# Designing a nanobody against a Eubacteriales thioredoxin

The site on this Eubacteriales thioredoxin poses a mixed chemical problem. An exposed tryptophan, a proline and methionines offer nonpolar surface, but they lie among charged side chains and loop backbone groups that need partners once water is displaced. A binder has to cover the first kind of surface while satisfying the second. All structures and outcomes here are computed predictions, and none has been measured.

Target sequence: MSAITITEENFTQKTKGSIPLLVDFWAPWCGYCRAIAPAVEQLAQDYESRIIVGKINIDEQMKIAEKYQIMTIPTLILFKDGNASQPLVAPKNRSQIETWLKEQGVQLD

Starting nanobody, 115 residues: QVQLVESGGALVQPGGSLRLSCAASGFSVRNQAMRWYRQAPGKEREWVAGMDPVTGYASYEDSVKGRFTISRDDARNTVYLQMNSLKPEDTAVYYCNVLYRTYYWGQGTQVTVSS

Here is the predicted structure of the unmutated complex.
């Protein structure tokens, strides 16, 4: 399953699901966001039964970005059991994201 | 305190050029992603351009690509929008914007493209 687009319209519904939601906060001008995007997409596909992956464009979804105080991108936040994790700021590769997901209690194997 | 002040908006003919400025205070433009937005009468505010503070990479909304250029002058703490080949549909109030703990906006500068 590919990463889904998250907006103000679907944010509440997508964060309340039984499967954890991994959110990638990004913007079109962001070079590091483009660099990590393939890894984020691979995670969405490889772990589709374990997590849902969503993407939030902070230049179009400013209220959400402000609520979670996004100051650096890319930033990942996991929503699990109705709670937001601490952010993972500027991950460099898939392995860093996977290690962090395990620290948040996500069962990857 | 964070402040953004836009200037340079004017009435110009189609095909003309303008350079907008956004003078920033309370933070350094070299360290923050600076953006330009615009709002045409009766429309929602839309993103126009942004610049990656780390790499300097600029990105643009499709309708302005090749015509508009975002740049910055770190010494003057100022961001620019060079607007060339202006069209009537570029008529809008132009705002600069930064995310620095929260989003900050300038008051805007009016650009009118009309013959």
């Amino acid at each position: 399953m590919s990463a889904i687009t998250i907006t103000e319209e679907n944010f509440t519904q997508k964060t309340k699901g039984s499967i954890p939601l991994l959110v990638d906060f990004w913007a079109p001008w962001c070079g590091y966001c483009r660099a990590i995007a393939p890894a984020v997409e691979q995670l969405a596909q490889d772990y589709e039964s374990r997590i849902i992956v969503g993407k939030i464009n902070i230049d179009e979804q400013m209220k959400i970005a402000e609520k979670y105080q996004i100051m650096t991108i890319p930033t990942l936040i996991l929503f699990k059991d109705g709670n937001a994790s601490q952010p993972l700021v500027a991950p460099k590769n898939r392995s860093q994201i996977e290690t962090w997901l395990k620290e948040q209690g996500v069962q990857l194997d | 305190q964070v402040q953004l002040v836009e200037s340079g908006g004017a009435l110009v003919q189609p095909g003309g050029s303008l350079r907008l400025s956004c003078a920033a205070s309370g933070f350094s433009v070299r360290n923050q992603a600076m953006r330009w937005y615009r709002q045409a009468p009766g429309k929602e505010r839309e993103w126009v351009a942004g610049m990656d503070p780390v790499t300097g990479y600029a990105s643009y909304e499709d309708s302005v690509k090749g015509r508009f250029t975002i740049s910055r002058d770190d010494a003057r703490n100022t961001v620019y929008l060079q607007m060339n080949s202006l069209k009537p549909e570029d008529t809008a109030v132009y705002y600069c914007n930064v995310l620095y703990r929260t989003y900050y906006w300038g008051q805007g500068t009016q650009v009118t493209v009309s013959s």

Numbering runs sequentially along each chain and follows no antibody scheme. At the start, the nanobody's A33, D52, Y57 and S59 surround the target's W29. Its R35, Y37 and W47 meet the target's D59, while Y103 and W105 lie against the target's M62. Each trial makes one replacement in the parent, the best design so far, and is compared with it.

## Trial 1: T102→S

T102→S, in CDR3, scores below the parent. The threonine donates or accepts a hydrogen bond at the target's E66. Serine keeps the hydroxyl, but the variant cannot be placed reliably on the target. Threonine's branching may help hold the loop in shape, though without a trustworthy complex this is conjecture.

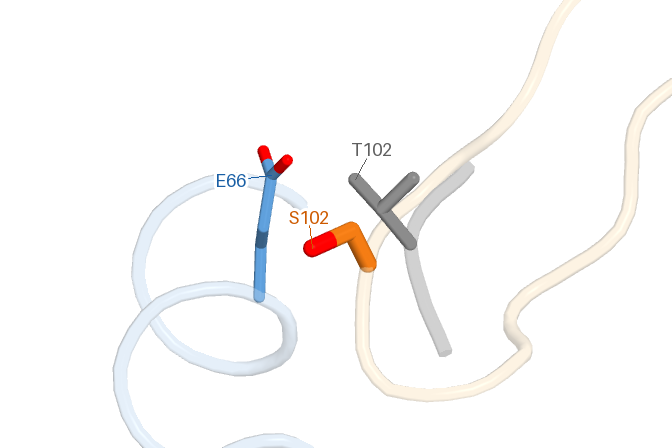
T102→S beside the target's E66, with the old side chain in gray, the new one in orange and target residues in blue. In every panel, a dashed line is a polar contact in that particular model; the description keeps to bonds found in a majority of the models.

## Trial 2: Y57→W

With Y57→W in CDR2, the modelled interface deteriorates. The tyrosine rests against the target's W29 and R34, where an aromatic ring suits both the indole and the arginine's flat, charged end. The tryptophan variant yields no dependable binding geometry. Its larger ring system may fit poorly, and it lacks the hydroxyl.

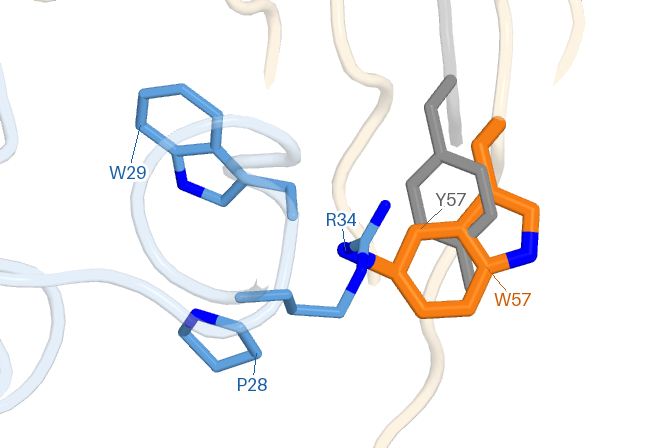
Y57→W with the target's P28, W29 and R34.

## Trial 3: L99→F

L99→F comes out behind in the prediction. This CDR3 leucine only grazes the target's I58, I70 and M71. A larger nonpolar group could in principle fill out that contact, but the phenylalanine variant's placement is uncertain, so no contacts are available to explain the loss.

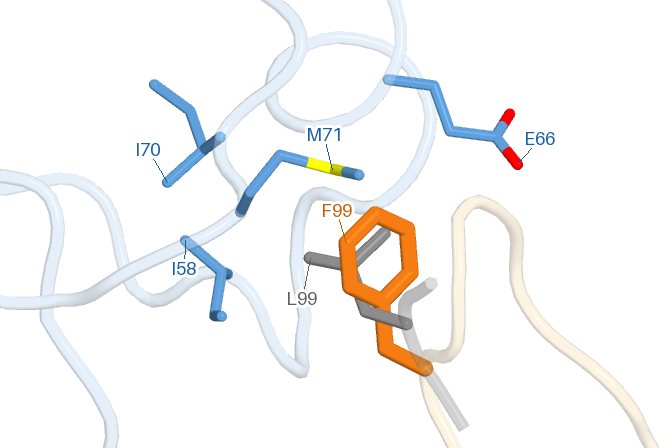
L99→F near the target's I58, E66, I70 and M71.

## Trial 4: V54→R

V54→R is expected to enhance affinity. The valine, in CDR2, has no lasting contact with the target. Arginine reaches across to lie against the target's Y32 and hydrogen-bond to the backbone of I73. Its length and terminal donors appear well suited to a spot where an aromatic ring sits near accessible backbone. The new parent carries R54.

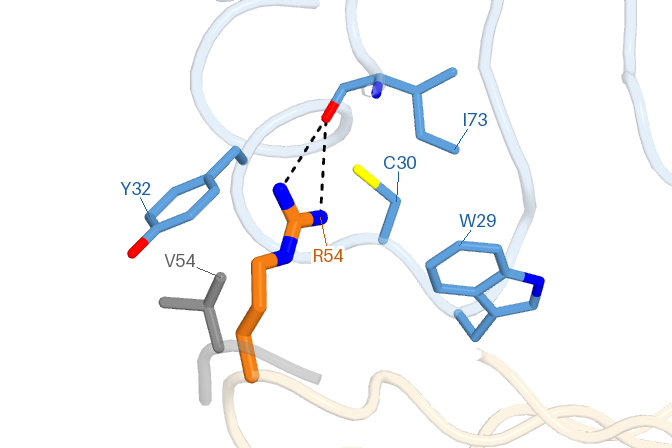
V54→R with the target's W29, C30, Y32 and I73.

## Trial 5: Y57→Q

The Y57→Q variant scores far below the parent. By now the tyrosine hydrogen-bonds to the target's R34 as well as leaning on it and on W29. Glutamine can form hydrogen bonds but has no ring, and no reliable complex emerges. Taken with the tryptophan result, this suggests that the position needs tyrosine's particular combination of size, flat surface and hydroxyl.

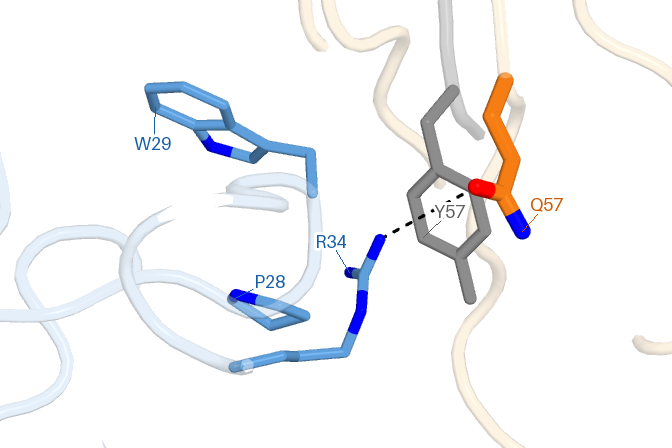
Y57→Q with the target's P28, W29 and R34.

## Trial 6: Y100→M

Y100→M leaves the prediction essentially level. The CDR3 tyrosine makes no consistent target contact, and methionine merely brushes the target's M71. Neither side chain seems to cover enough surface to matter, and the parent keeps Y100.

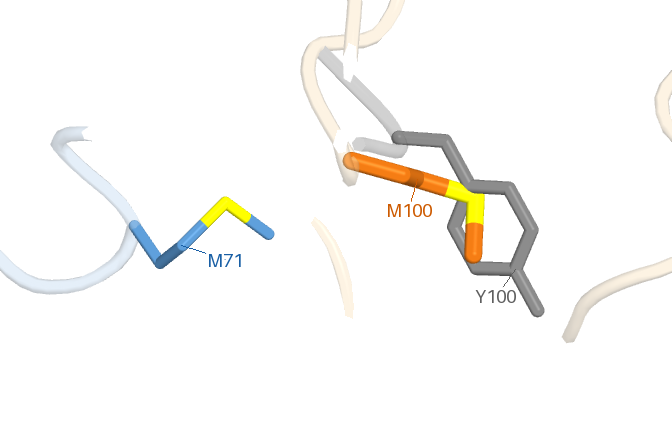
Y100→M near the target's M71.

## Trial 7: N97→H

N97→H, at the base of CDR3, is expected to reduce affinity. Asparagine lightly touches the target's M62, and histidine adds only a faint contact with D59.

The larger changes are among the neighbours. The nanobody's R35 gains contact with the target's W29, and T55 with Y32. However, R35 no longer rests against the target's D59, W47 loses its hydrogen bond to that aspartate, and Y37 leaves M62. The bulkier ring probably disturbs this cluster.

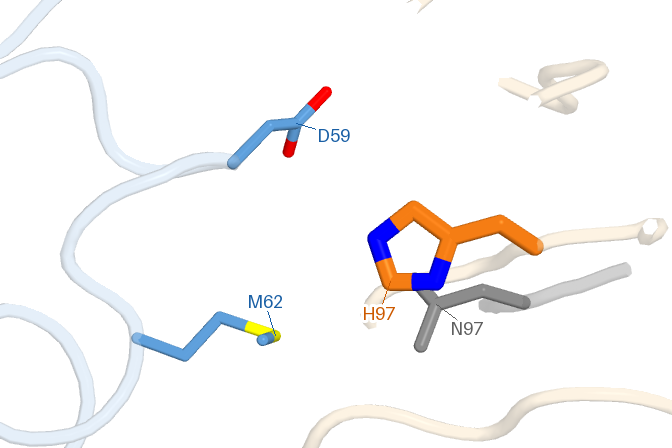
N97→H with the target's D59 and M62.

## Trial 8: Y103→R

The modelled interface improves with Y103→R in CDR3. The tyrosine hydrogen-bonds to the backbone of the target's I58 and lies along M62, A65 and E66. Arginine keeps the backbone bond and the M62 contact, gives up A65 and E66, and forms a salt bridge with D59. That charge pairing is the likely source of the gain.

Elsewhere, the nanobody's R35 settles against the target's W29, and L99 against M71. Hydrogen bonds from its W47, R54 and T102 to the target's D59, I73 and E66, respectively, disappear, so none looks indispensable. R103 joins R54 in the parent.

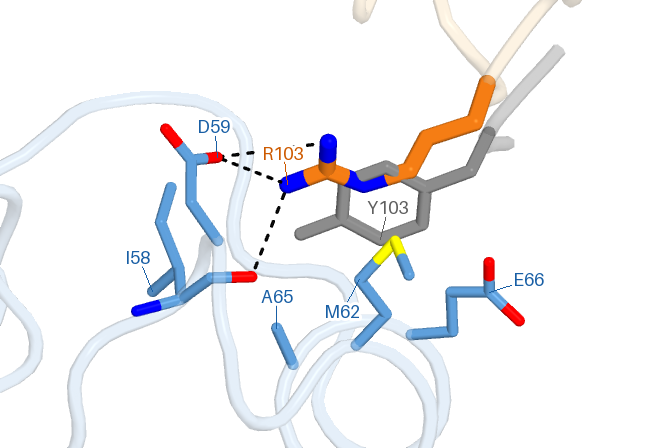
Y103→R with the target's I58, D59, M62, A65 and E66.

## Trial 9: R103→N

R103→N comes out far behind in the prediction. Short, neutral asparagine makes neither the salt bridge to the target's D59 nor the bond to the I58 backbone, and only skims M62 and E66. The nanobody's R35 and L99 also lose their new contacts. Its W47 and R54 recover their hydrogen bonds and Y100 meets the target's M71, but these do not compensate. Polarity without reach or charge seems inadequate here.

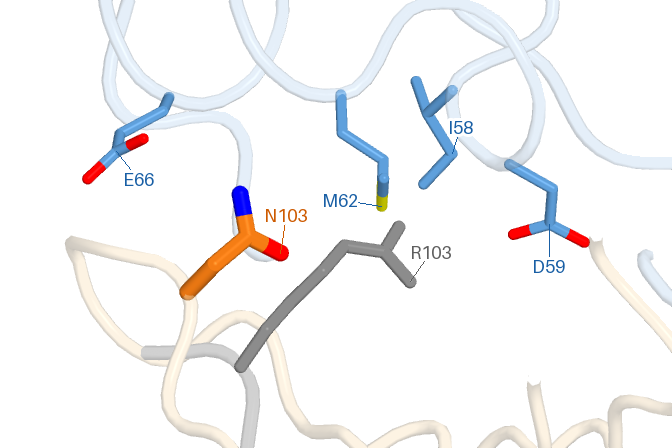
R103→N with the target's I58, D59, M62 and E66.

## Trial 10: P53→L

A large drop in predicted affinity follows P53→L. The CDR2 proline has only a glancing contact with the target's W29, and leucine has none that persists. Next door, the nanobody's D52 loses its hydrogen bond to the backbone of the target's G31. New polar contacts from the nanobody's Y37, Y57 and R103 to the target's D59, R34 and E66 fail to offset the damage. Proline restricts backbone rotation, so its likely job is to shape the loop that presents D52 and R54.

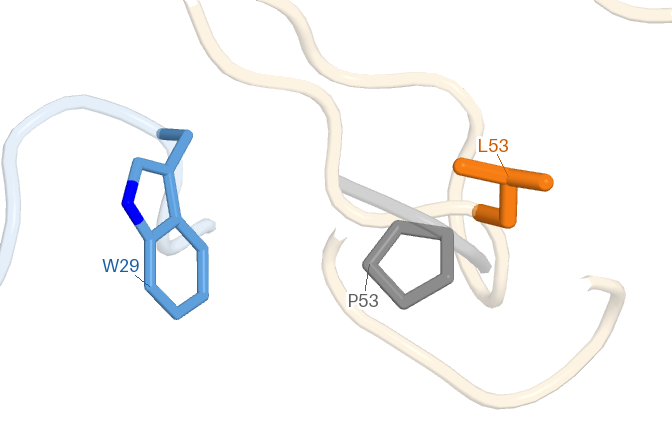
P53→L near the target's W29.

## Trial 11: Y100→I

Y100→I scores on a par with the parent and is not carried forward. The tyrosine's slight contact with the target's M71 vanishes with isoleucine, and the nanobody's L99 also slips off M71. This edge of the interface appears to contribute little.

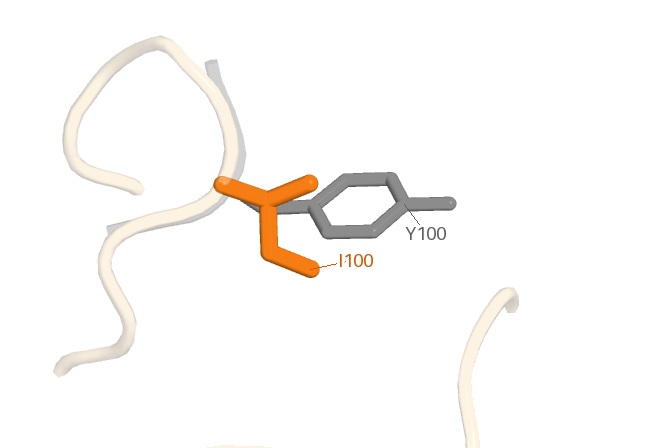
Y100→I, with no target residue close enough to be drawn.

## Trial 12: R35→L

With R35→L in CDR1, the modelled interface deteriorates sharply. The arginine spans the target's W29 and D59, forming a salt bridge with the latter. Leucine preserves only the tryptophan contact.

The nanobody's Y37 trades its bond to the backbone of the target's D59 for one to the side chain. The nanobody's S59 leaves the target's P28, and L99 leaves M71. Covering a carboxylate while removing a positive partner is generally costly, which plausibly explains the result.

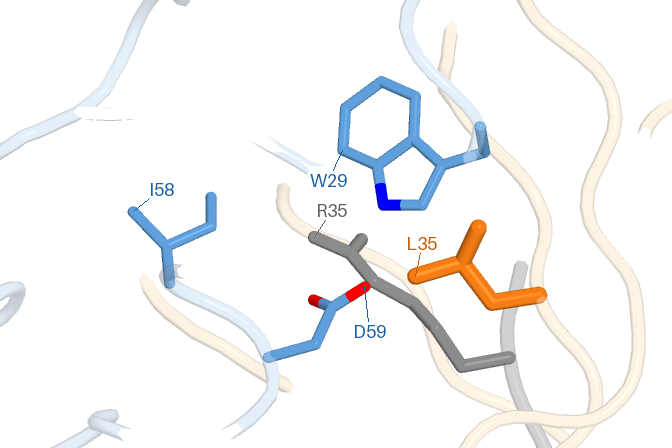
R35→L with the target's W29, I58 and D59.

## Trial 13: G50→Y

G50→Y scores far below the parent. This CDR2 glycine sits just within reach of the target's W29, and the tyrosine variant has no convincing docked arrangement. The absence of a side chain probably leaves room for the target's indole, which a large ring would crowd out.

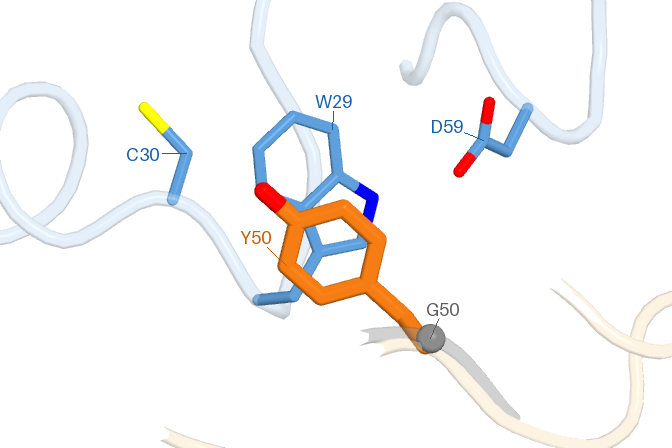
G50→Y, with the variant laid onto the parent's pose, near the target's W29, C30 and D59.

## Trial 14: S59→G

S59→G comes out ahead in the prediction. The CDR2 serine presses against the target's P28 and W29, whereas glycine hardly meets them. Other nanobody residues gain: W47 contacts the target's W29, T55 contacts Y32, and R54 regains its bond to the I73 backbone. Removing a small polar side chain from this nonpolar spot may let the whole face seat more closely. The parent now carries R54, G59 and R103.

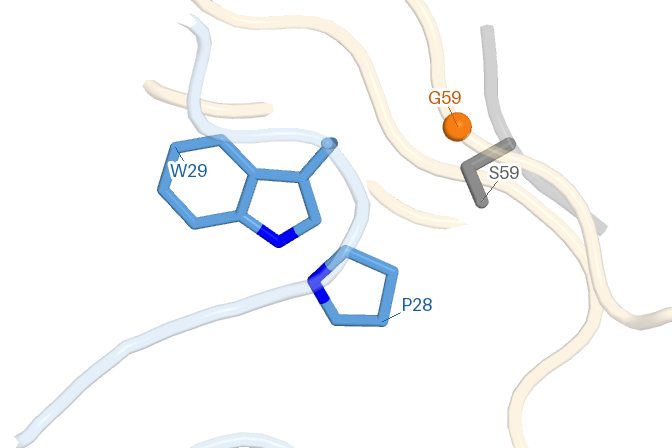
The nanobody's S59→G with the target's P28 and W29.

## Trial 15: L99→Y

Expected affinity is about the same after L99→Y. Leucine rests on the target's M71. Tyrosine keeps that contact, extends to E66 and I70, and hydrogen-bonds to the backbone of A65 and I70. The contacts do not explain why this brings no gain, and L99 stays.

A ring evidently can fit here. The earlier phenylalanine lacked the hydroxyl but also sat in a different parent, so the two causes cannot be separated.

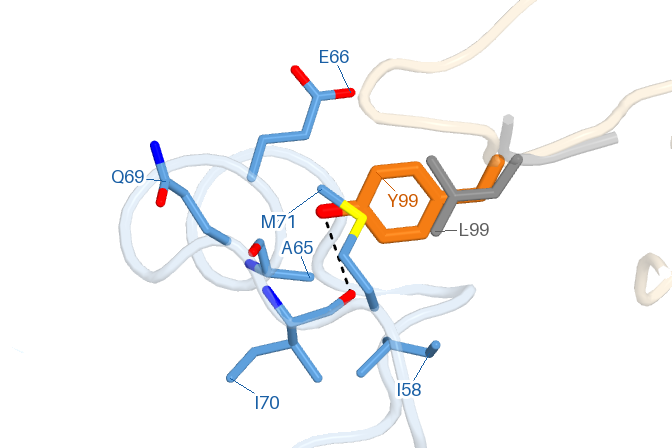
L99→Y with the target's I58, A65, E66, Q69, I70 and M71.

## Trial 16: T102→R

T102→R makes no appreciable difference to the modelled interface, and the threonine remains. It no longer bonds to the target's E66 in this parent, and arginine finds no regular partner either. An added positive charge seems to offer nothing when it goes unpaired. The sensitivity seen with serine may belong to the starting design, where this position still met the target.

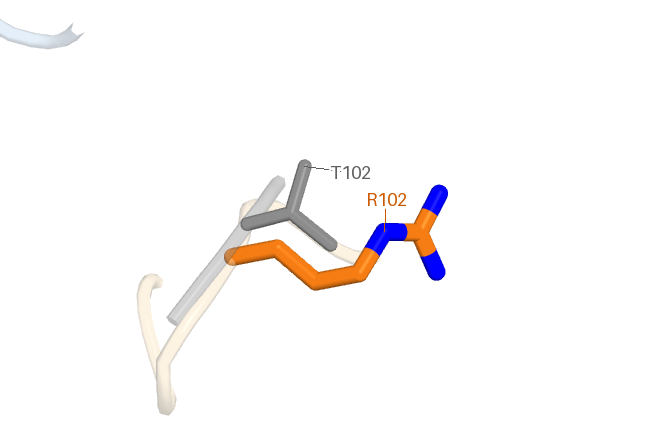
T102→R, with no target residue close enough to be drawn.

## Trial 17: Y100→M

Tried on the current parent, Y100→M again scores about level and is not kept. Both side chains make only a marginal contact with the target's M71. The nanobody's L99 loses its hold on M71 without evident cost, supporting the view that this patch is peripheral.

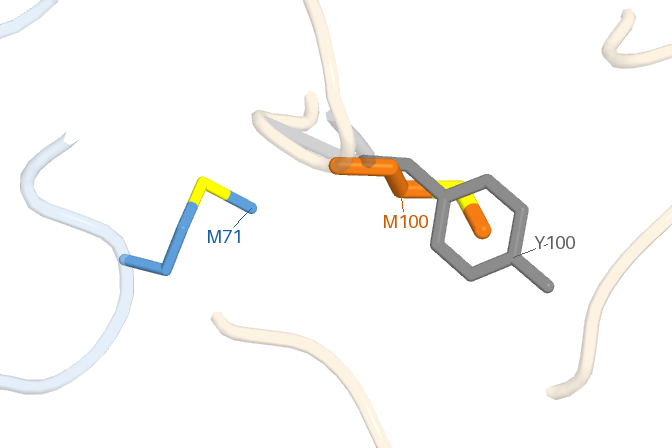
Y100→M near the target's M71.

## Trial 18: R103→H

R103→H is expected to reduce affinity. Histidine lies against the target's M62 and E66 and bonds to E66 through its own backbone, but arginine's links to D59 and the I58 backbone are gone. The nanobody's W47 regains its bond to the target's D59, while R35 leaves W29. Shorter and mostly uncharged at neutral pH, histidine seems able to supply the packing but not the polar anchoring.

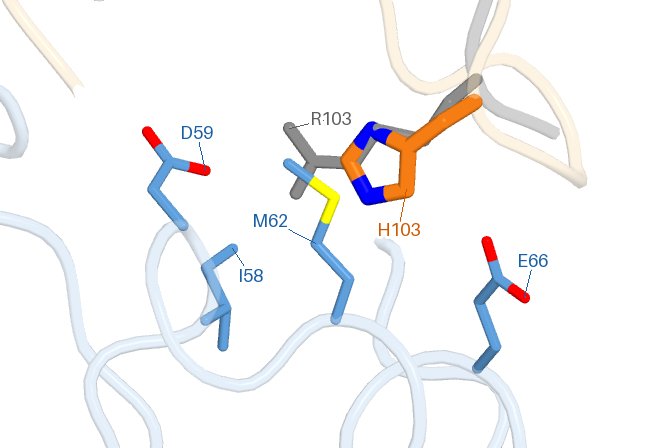
R103→H with the target's I58, D59, M62 and E66.

## The final design

The best design combines V54→R, Y103→R and S59→G. It scores far above the starting nanobody, and its interface is predicted with confidence.

Final sequence: QVQLVESGGALVQPGGSLRLSCAASGFSVRNQAMRWYRQAPGKEREWVAGMDPRTGYAGYEDSVKGRFTISRDDARNTVYLQMNSLKPEDTAVYYCNVLYRTRYWGQGTQVTVSS

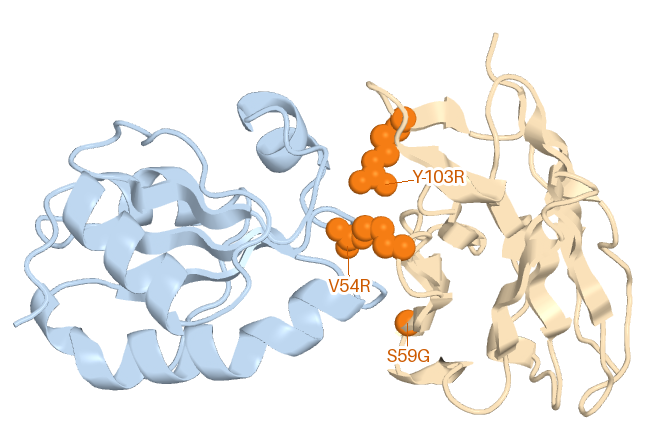
The final complex, with the target in pale blue, the nanobody in pale orange and the side chains that differ from the start as orange spheres.

## What this target wants from a binder

The predictions favor long, positive side chains around the target's D59. Arginines at nanobody positions 35 and 103 both pair with it, and R103 also reaches the I58 backbone. The nanobody's Y37 bonds to the D59 backbone and joins R103 and W105 in covering the target's M62. Shorter or neutral substitutes for either arginine are disfavored, as is histidine at neighbouring position 97.

Around the target's W29, the predictions favor a close enclosure by the nanobody's A33, R35, W47, D52 and Y57, with glycines at 50 and 59 apparently providing room. Position 57 does best as tyrosine, which also engages the target's R34. Proline at 53 is worth preserving, probably for loop shape, and arginine at 54 extends the interface to the target's Y32 and the I73 backbone.

The replacements tried at nanobody positions 99, 100 and 102, toward the target's E66 and M71, bring no predicted gain, even when they add contacts. The main things to avoid are bulk at position 50, loss of the proline at 53 or the tyrosine at 57, and any replacement that deprives the target's D59 of a positive partner.